Designing a minibinder against an Acidobacteriota phosphatase domain

The chemical problem at this site was how to grip a surface made mostly of loops, where greasy side chains lay among backbone polar groups and scattered charges. Covering such a surface displaces water, so buried polar groups generally need new partners. The target was a phosphotyrosine protein phosphatase I domain-containing protein from Acidobacteriota, and the binder had 74 residues. All structures and effects on binding described here were computed from models of the interface, and none was measured.

Target sequence: MRRKAPKKTKVLFVCIGNSCRSPMAEALARHLAADVIEASSAGTAALGMIAKLTAAALAERGVRIDGQYSKQLQAQDCAAADLIINMTGMPGKTLFDADQMKVEDWDVEDPYGSDLEVYQRIRDDIEERVGKLAKRLRQNHPAPREAE

Starting binder: MKFDEIDLDLAESFLREVEEFLKNKKAFNFKTTIKAQKKFLRRFLKALKKNSDPEAKRLYREYRRALRRIKRLQ

Co-folded model of the target and the binder:
Amino acid sequence: MRRKAPKKTKVLFVCIGNSCRSPMAEALARHLAADVIEASSAGTAALGMIAKLTAAALAERGVRIDGQYSKQLQAQDCAAADLIINMTGMPGKTLFDADQMKVEDWDVEDPYGSDLEVYQRIRDDIEERVGKLAKRLRQNHPAPREAE
Amino acid sequence: MKFDEIDLDLAESFLREVEEFLKNKKAFNFKTTIKAQKKFLRRFLKALKKNSDPEAKRLYREYRRALRRIKRLQ
């Protein structure tokens, strides 16, 4: 009856549309860092649909978006999160006034008017940032010491 | 896929999100949502204007109407 109880950080990824950057971050975090991150995403002005190029760029890495959808950011999402990753371009302290202490700003390229090459570049940028975040979180959540 | 080959399904989906916002006026941050929706409406309008598809022409008209309504909330 030993419990498998790795503490996961609830990470909320936020961009504007929840159609490219934050769905990518959510999917990549689930793929690369499920041991330390419980990932979700939302948008300040959701497009209601994940962009086809988002899915295409992730598929090149074998990363699936099954069960993900574009959705509007709500206050309860922020309250439930341990960490908010802000990719909106607005300073986190301005956007997340009440929750600003748990906000980290990522300056990720806006895909506006873009082809697959831009989406691939955004994917690679986010993948690197997710990897660094996961490394940091793993260091903050070391395995219990076997001091016996 | 190119932006000026606009994804009409995405444009329709976003229009529905704006209409829902205009109806219930719920947002995490009201001013931020209005600003962002105006930005997206303008971006999609540019692409829709270039597209001769009858559905794009319908969406262009609806987007112009939605943009006027969003502006009135400021």
């Amino acid at each position: 009856m030993r419990r498998k109880a790795p503490k996961k950080t609830k990470v909320l990824f936020v961009c504007i549309g929840n159609s490219c950057r934050s769905p990518m971050a959510e999917a990549l975090a689930r793929h690369l860092a499920a041991d330390v991150i419980e990932a979700s995403s939302a948008g300040t002005a959701a497009l209601g649909m994940i962009a086809k190029l988002t899915a295409a760029a992730l598929a090149e890495r074998g990363v699936r978006i099954d069960g993900q959808y574009s959705k509007q950011l709500q206050a309860q999402d922020c309250a439930a999160a341990d960490l908010i990753i802000n990719m909106t371009g607005m300073p986190g302290k301005t956007l997340f006034d009440a929750d600003q202490m748990k906000v980290e700003d990522w300056d990720v390229e806006d895909p506006y008017g873009s082809d697959l090459e831009v989406y691939q570049r955004i994917r690679d940028d986010i993948e690197e940032r997710v990897g660094k975040l996961a490394k940091r979180l793993r260091q903050n959540h070391p395995a219990p010491r076997e001091a016996e | 896929m190119k932006f000026d080959e606009i994804d009409l399904d995405l444009a329709e989906s976003f229009l529905r999100e704006v209409e829902e916002f205009l109806k219930n006026k719920k947002a995490f941050n009201f001013k931020t949502t209005i600003k962002a929706q105006k930005k997206f409406l303008r971006r999609f309008l540019k692409a829709l204007k270039k597209n001769s598809d009858p559905e794009a022409k319908r969406l262009y008209r609806e987007y112009r109407r939605a943009l006027r309504r969003i502006k009135r909330l400021q």

The starting design met the target through two helices and nearby loops, and served as the first running best. Every variant was made from the running best and compared with it.

In silico, the affinity of the D7W, L10F, S13V, F40Y variant declined, so it was set aside. In the binder's first helix, Trp7 traded a salt bridge with target Lys52 for contact with Tyr112, while Phe10 kept leucine's partners. Binder Val13 lost serine's hydrogen bonds to the backbone of target Leu47 and Gly48. In the second helix, Tyr40 gained one to the backbone of target Gly17, perhaps too little to repay those losses.

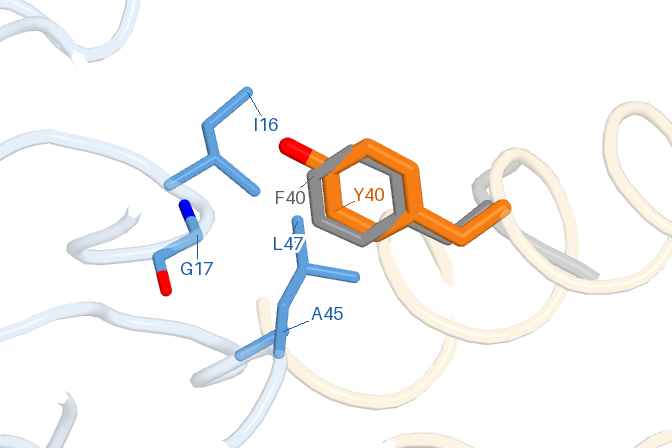
F40Y beside target Ile16, Gly17, Ala45 and Leu47, with the old side chain gray, the new one orange and target residues blue. Each close-up shows one of several predicted models, with close polar atoms joined by dashes; the text follows the consensus of the predictions, so the two can differ.

In the M1S, L10V, F14A, E17Y variant, predicted recognition of the target was far poorer, and no reliable bound arrangement emerged. Binder Leu10 and Phe14 had both covered target Leu47, so shrinking them together plausibly stripped away hydrophobic contact. The other edits replaced residues that had met target Leu53, Ala46 and Gly48.

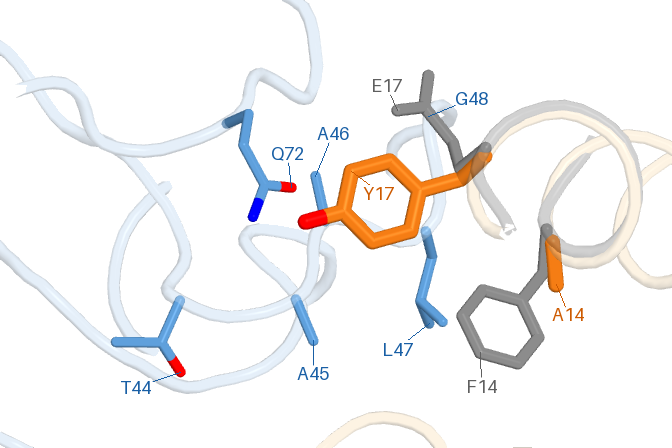
E17Y and F14A laid onto the earlier design's pose, near target Ala46, Leu47 and Gly48.

Together, F3H, N29V, T32L and R43G were predicted to be highly detrimental to binding, and the model could not place the binder with confidence. Binder Phe3 and Arg43 had lain against target Tyr112, with the arginine also pairing with Asp110, while binder Asn29 and Thr32 had met target Leu95. Glycine could replace none of arginine's side-chain contacts and may have loosened the second helix.

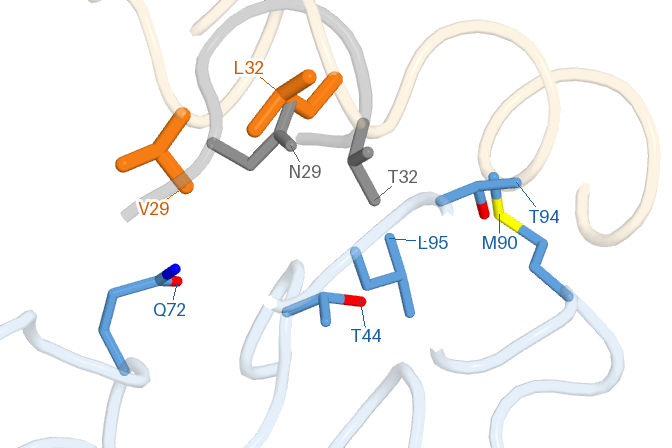
T32L and N29V near target Thr44, Met90, Thr94 and Leu95.

The M1L, L10V, N29F, Q37E variant looked like a large step backward in the prediction, again without a dependable pose. Valine shortened the binder's reach toward target Leu47 and Met49, and phenylalanine put a bulky ring in the binder loop beside target Leu95. Either might have mattered, but the cause was unresolved.

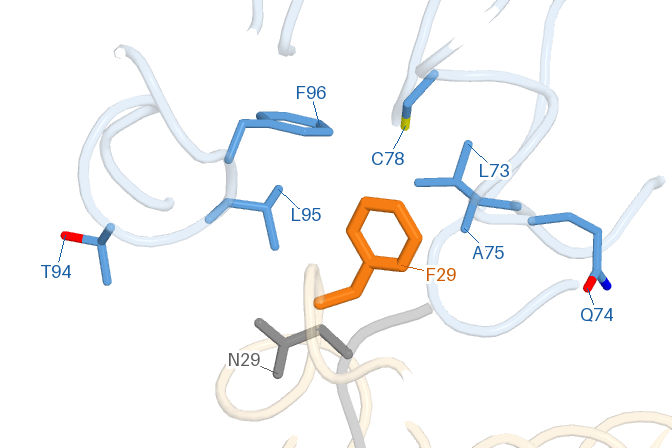
N29F near target Leu73, Cys78, Leu95 and Phe96.

Modelling suggested that L10F, A36Q, K39I and F40S together hurt binding badly. The binder shifted, with its Phe10 reaching target Ser19, Cys20 and Tyr112 and its Gln36 meeting target Ile16 and Met90. Binder Ser40 gave up the ring's contacts with target Ile16, Gly17, Ala45 and Leu47, and hydrogen bonds to that leucine's loop were lost. The new contacts apparently did not compensate.

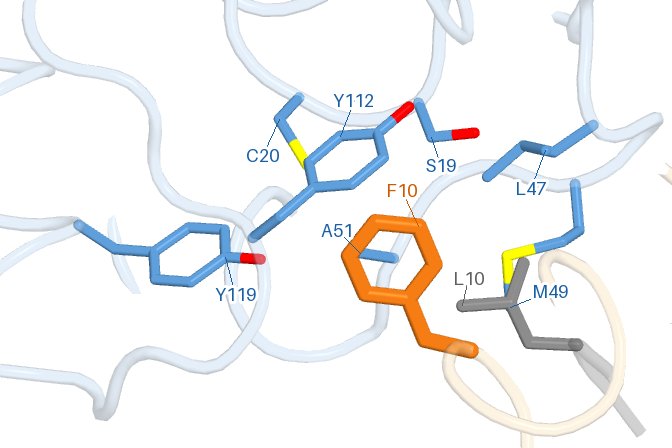
L10F among target Ser19, Cys20, Leu47, Met49 and Tyr112.

With I6Y and T32A swapped in, the design became a stronger predicted binder and the new running best. Neither isoleucine nor tyrosine at binder position 6 held a steady target contact. Binder Ala32 only grazed target Met90 and Leu95, where threonine had rested against Thr44 and Leu95. These contacts did not explain the gain.

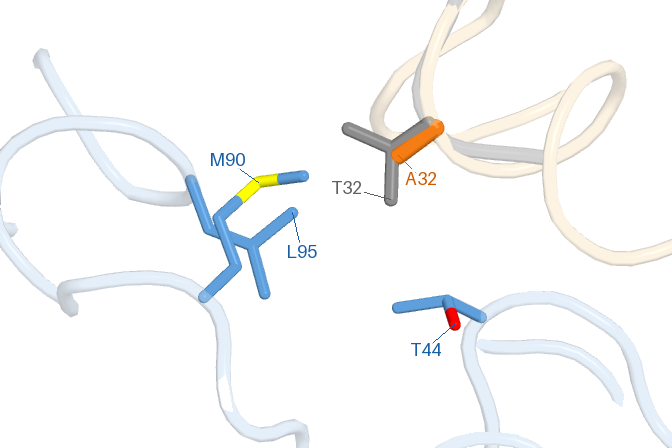
T32A beside target Thr44, Met90 and Leu95.

The computed affinity of the E17V, A36G, F40Y, R43Y variant improved, and all four edits were carried forward. Binder Tyr40 kept a ring against target Ile16, Gly17 and Leu47 and hydrogen-bonded to both the Gly17 backbone and Asp110. Binder Tyr43 covered target Tyr112 and Gly113, Val17 met target Gln72, and Gly36 remained peripheral. The binder's Tyr6 now engaged target Met49 and the Ile50 backbone. F40Y had earlier appeared in a losing variant, without the Asp110 bond, so its value may have depended on its neighbors.

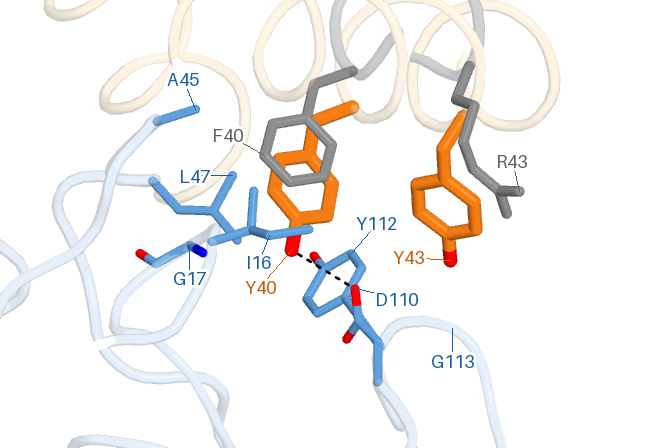
F40Y and R43Y near target Ile16, Gly17, Leu47, Asp110 and Tyr112.

For the Y6E, Q37R, K39D, Y40E variant, modelled recognition was much poorer, with no trustworthy placement on the target. Binder Lys39 and Tyr40 had both interacted with target Asp110, and acids in their place probably repelled it. Both tyrosine edits also removed rings that had covered hydrophobic target side chains.

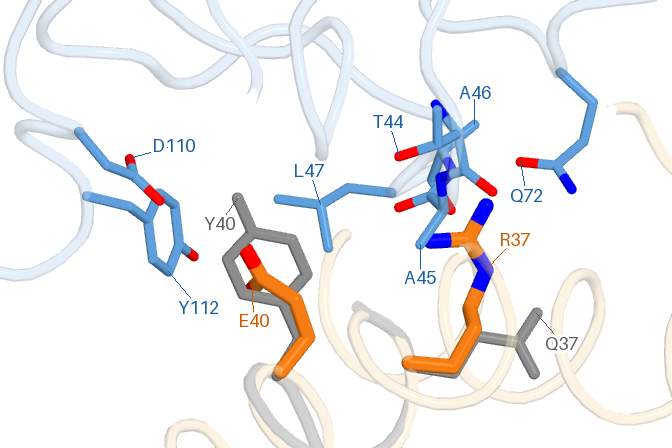
Y40E and Q37R laid onto the earlier design's pose, near target Ala45, Leu47, Asp110 and Tyr112.

N29I with Y40W was expected to be strongly detrimental to binding. Binder Ile29 touched target Leu73, Leu95 and Phe96 but lost asparagine's hydrogen bond to the Leu95 backbone. Binder Trp40 bonded to the backbone of target Ala45 in place of Gly17 and Asp110. Extra hydrophobic surface seemed a poor substitute for the original polar contacts.

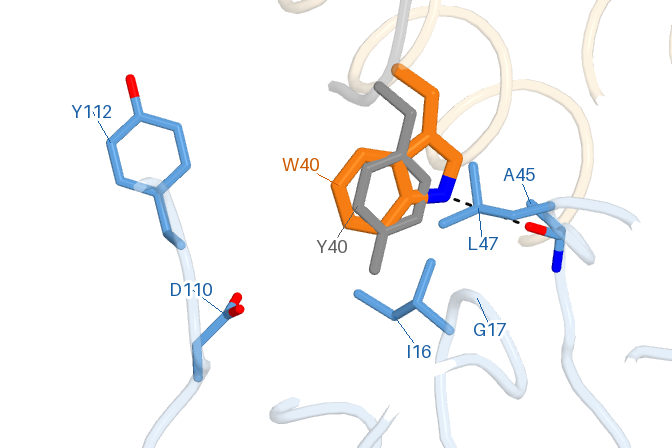
Y40W near target Gly17, Ala45, Leu47 and Asp110.

In the model, the Y6M, D7E, Q37I, Y40I variant was a major setback. Binder Met6 merely brushed target Lys52, and Glu7 lost aspartate's salt bridge to it. Binder Ile40 still touched target Ile16 and Leu47, but had no hydroxyl for Gly17 or Asp110. Losing the hydrogen bonds of both tyrosines was a plausible cause.

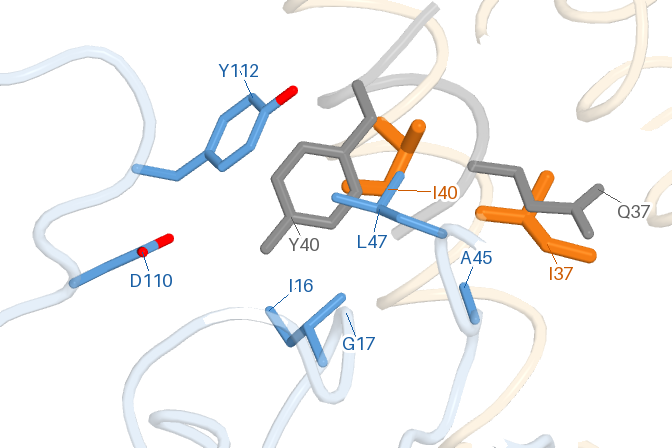
Y40I and Q37I near target Ile16, Gly17, Leu47 and Asp110.

The edits F14L, V17M, Q37E and K39R seemed, by computation, to hurt binding severely. Binder Leu14 still touched target Leu47, but their backbone-to-backbone hydrogen bond was gone, suggesting that phenylalanine had helped seat the helix. Binder Met17 met target Ala46 and Gly48 instead of Gln72, while Arg39 preserved the salt bridge with target Asp110.

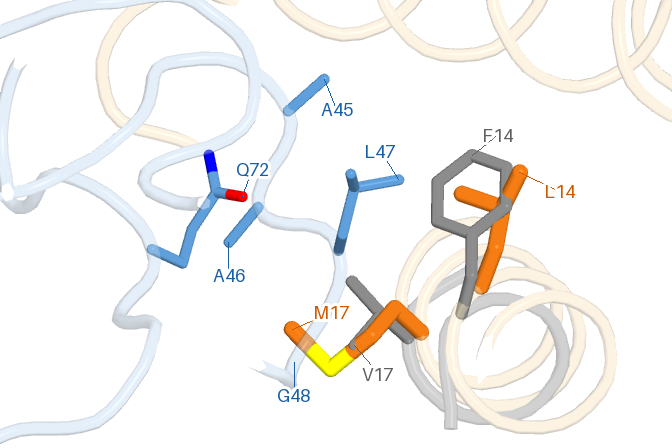
V17M and F14L beside target Ala46, Leu47, Gly48 and Gln72.

Swapping in M1Q, L10I, F28V and Q37M gave a stronger predicted binder, which became the running best. Binder Ile10 added target Tyr112 to its contacts with Leu47 and Met49. Binder Val28 covered less than phenylalanine but kept target Leu73, Gln74 and Cys78, and neighboring Asn29 gained a hydrogen bond to the backbone of target Thr94. The smaller residue may have let that loop settle differently. Binder Gln1 and Met37 made only glancing contacts, and no single edit could be credited.

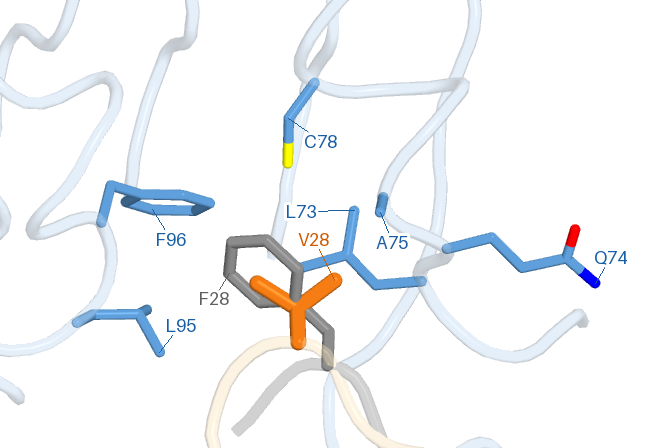
F28V near target Leu73, Gln74, Cys78 and Phe96.

In silico, the D4T, D9N, Y40Q, F44M variant's affinity fell below that of the running best. Binder Thr4 lost the salt bridge to target Lys52, while Asn9 stayed against target Met49. Binder Gln40 bonded to the backbone of target Ala45 but gave up Gly17 and Asp110. With binder Met44 only skimming target Tyr112, thinner aromatic cover probably contributed.

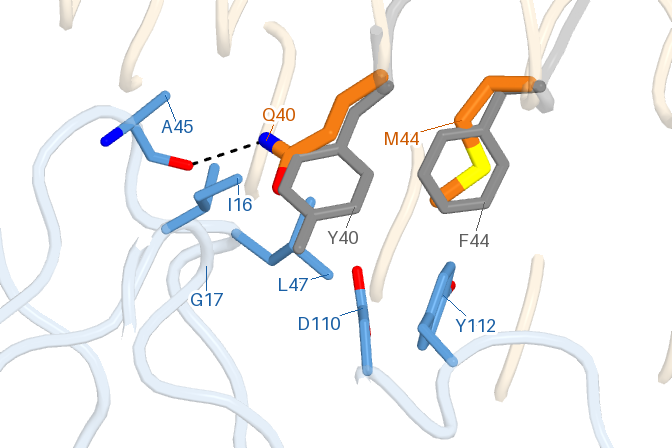
Y40Q and F44M near target Gly17, Ala45, Asp110 and Tyr112.

In the D7S, Y40F, Y43S, F44K variant, predicted recognition was far poorer, and the binding geometry was uncertain. The edits removed the hydroxyl of binder Tyr40 and the rings at positions 43 and 44, which had rested on target Tyr112. Since phenylalanine at position 40 had supported a pose in the starting design, the missing hydroxyl alone was an unlikely explanation.

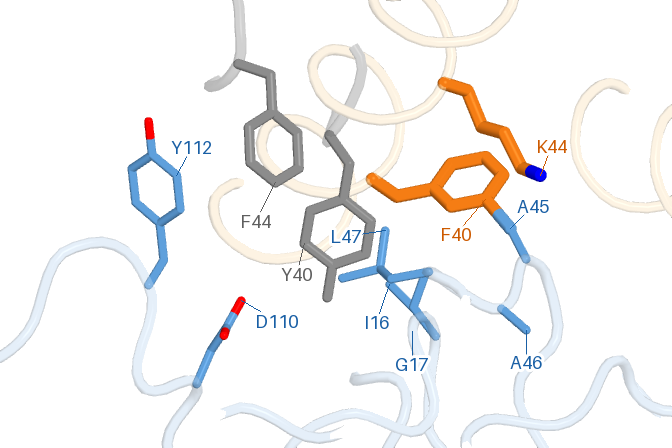
Y40F and F44K near target Gly17, Leu47, Asp110 and Tyr112.

The combination of D9I, I10V, F14Y and N29R was predicted to be very detrimental to binding. Binder Ile9 left target Met49, Val10 lost target Leu47 and Tyr112, and both Ser13 and Tyr14 lacked the earlier hydrogen bonds to the target's Leu47 backbone. Binder Arg29 kept the bond to target Leu95 but not Thr94. The first helix appeared to have loosened its hold.

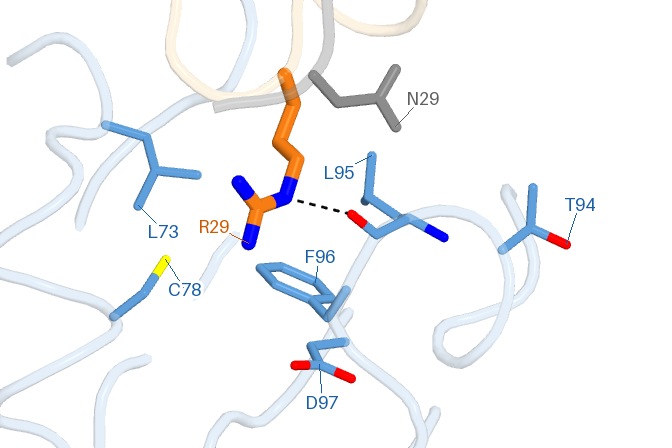
N29R near target Thr94, Leu95 and Phe96.

The Q1L, Y6V, D7I, I10R variant looked like a step backward in the model and was not kept. Binder Val6 touched only target Lys52, losing Met49, Ala51 and the Ile50 backbone bond. Binder Arg10 retained only target Met49, and its charge probably suited that greasy patch poorly. The binder's Leu1 and Ile7 found no lasting partners.

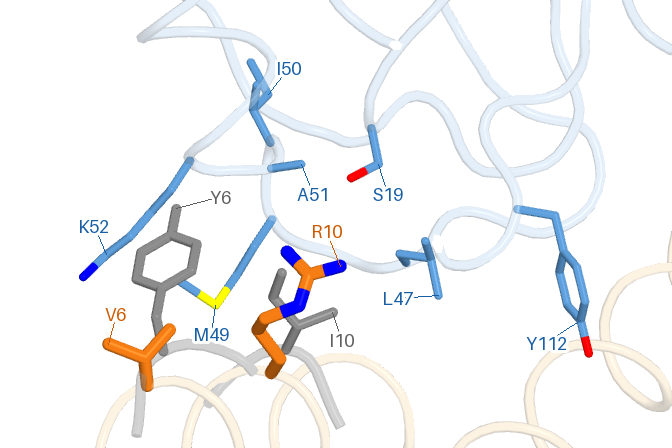
I10R and Y6V near target Leu47, Met49, Ile50, Lys52 and Tyr112.

The best design overall carried M1Q, I6Y, L10I, E17V, F28V, T32A, A36G, Q37M, F40Y and R43Y. It was predicted to bind far better than the start, with a confidently modelled interface.

Final binder: QKFDEYDLDIAESFLRVVEEFLKNKKAVNFKATIKGMKKYLRYFLKALKKNSDPEAKRLYREYRRALRRIKRLQ

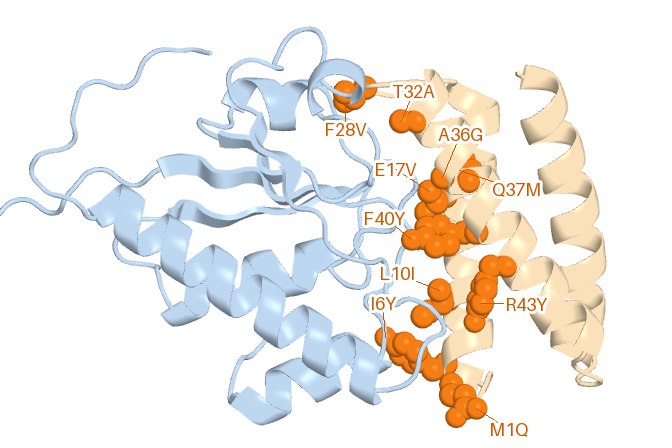
The final complex, with the target pale blue, the binder pale orange and side chains that differ from the start as orange spheres.

Because edits came in groups, the preferences at individual positions remained inferences. The predictions favored hydrophobic cover over target Leu47 and Met49, supplied by binder Ile10 and Phe14, together with hydrogen bonds to that loop's backbone from binder Tyr6, Ser13 and the Phe14 main chain. They favored tyrosine at binder position 40, with its ring against target Ile16 and Leu47 and its hydroxyl able to reach Gly17 and Asp110, and aromatic rings at positions 43 and 44 over target Tyr112. At the edges, binder Val28 and Ala32 sufficed, Asn29 satisfied the backbone of target Thr94 and Leu95, and binder Asp4 and Lys39 complemented target Lys52 and Asp110. The predictions argued against valine or arginine at binder position 10, replacing Phe14 or Tyr40, placing acids beside target Asp110, and trading hydrogen bonds to the target's backbone for hydrophobic bulk.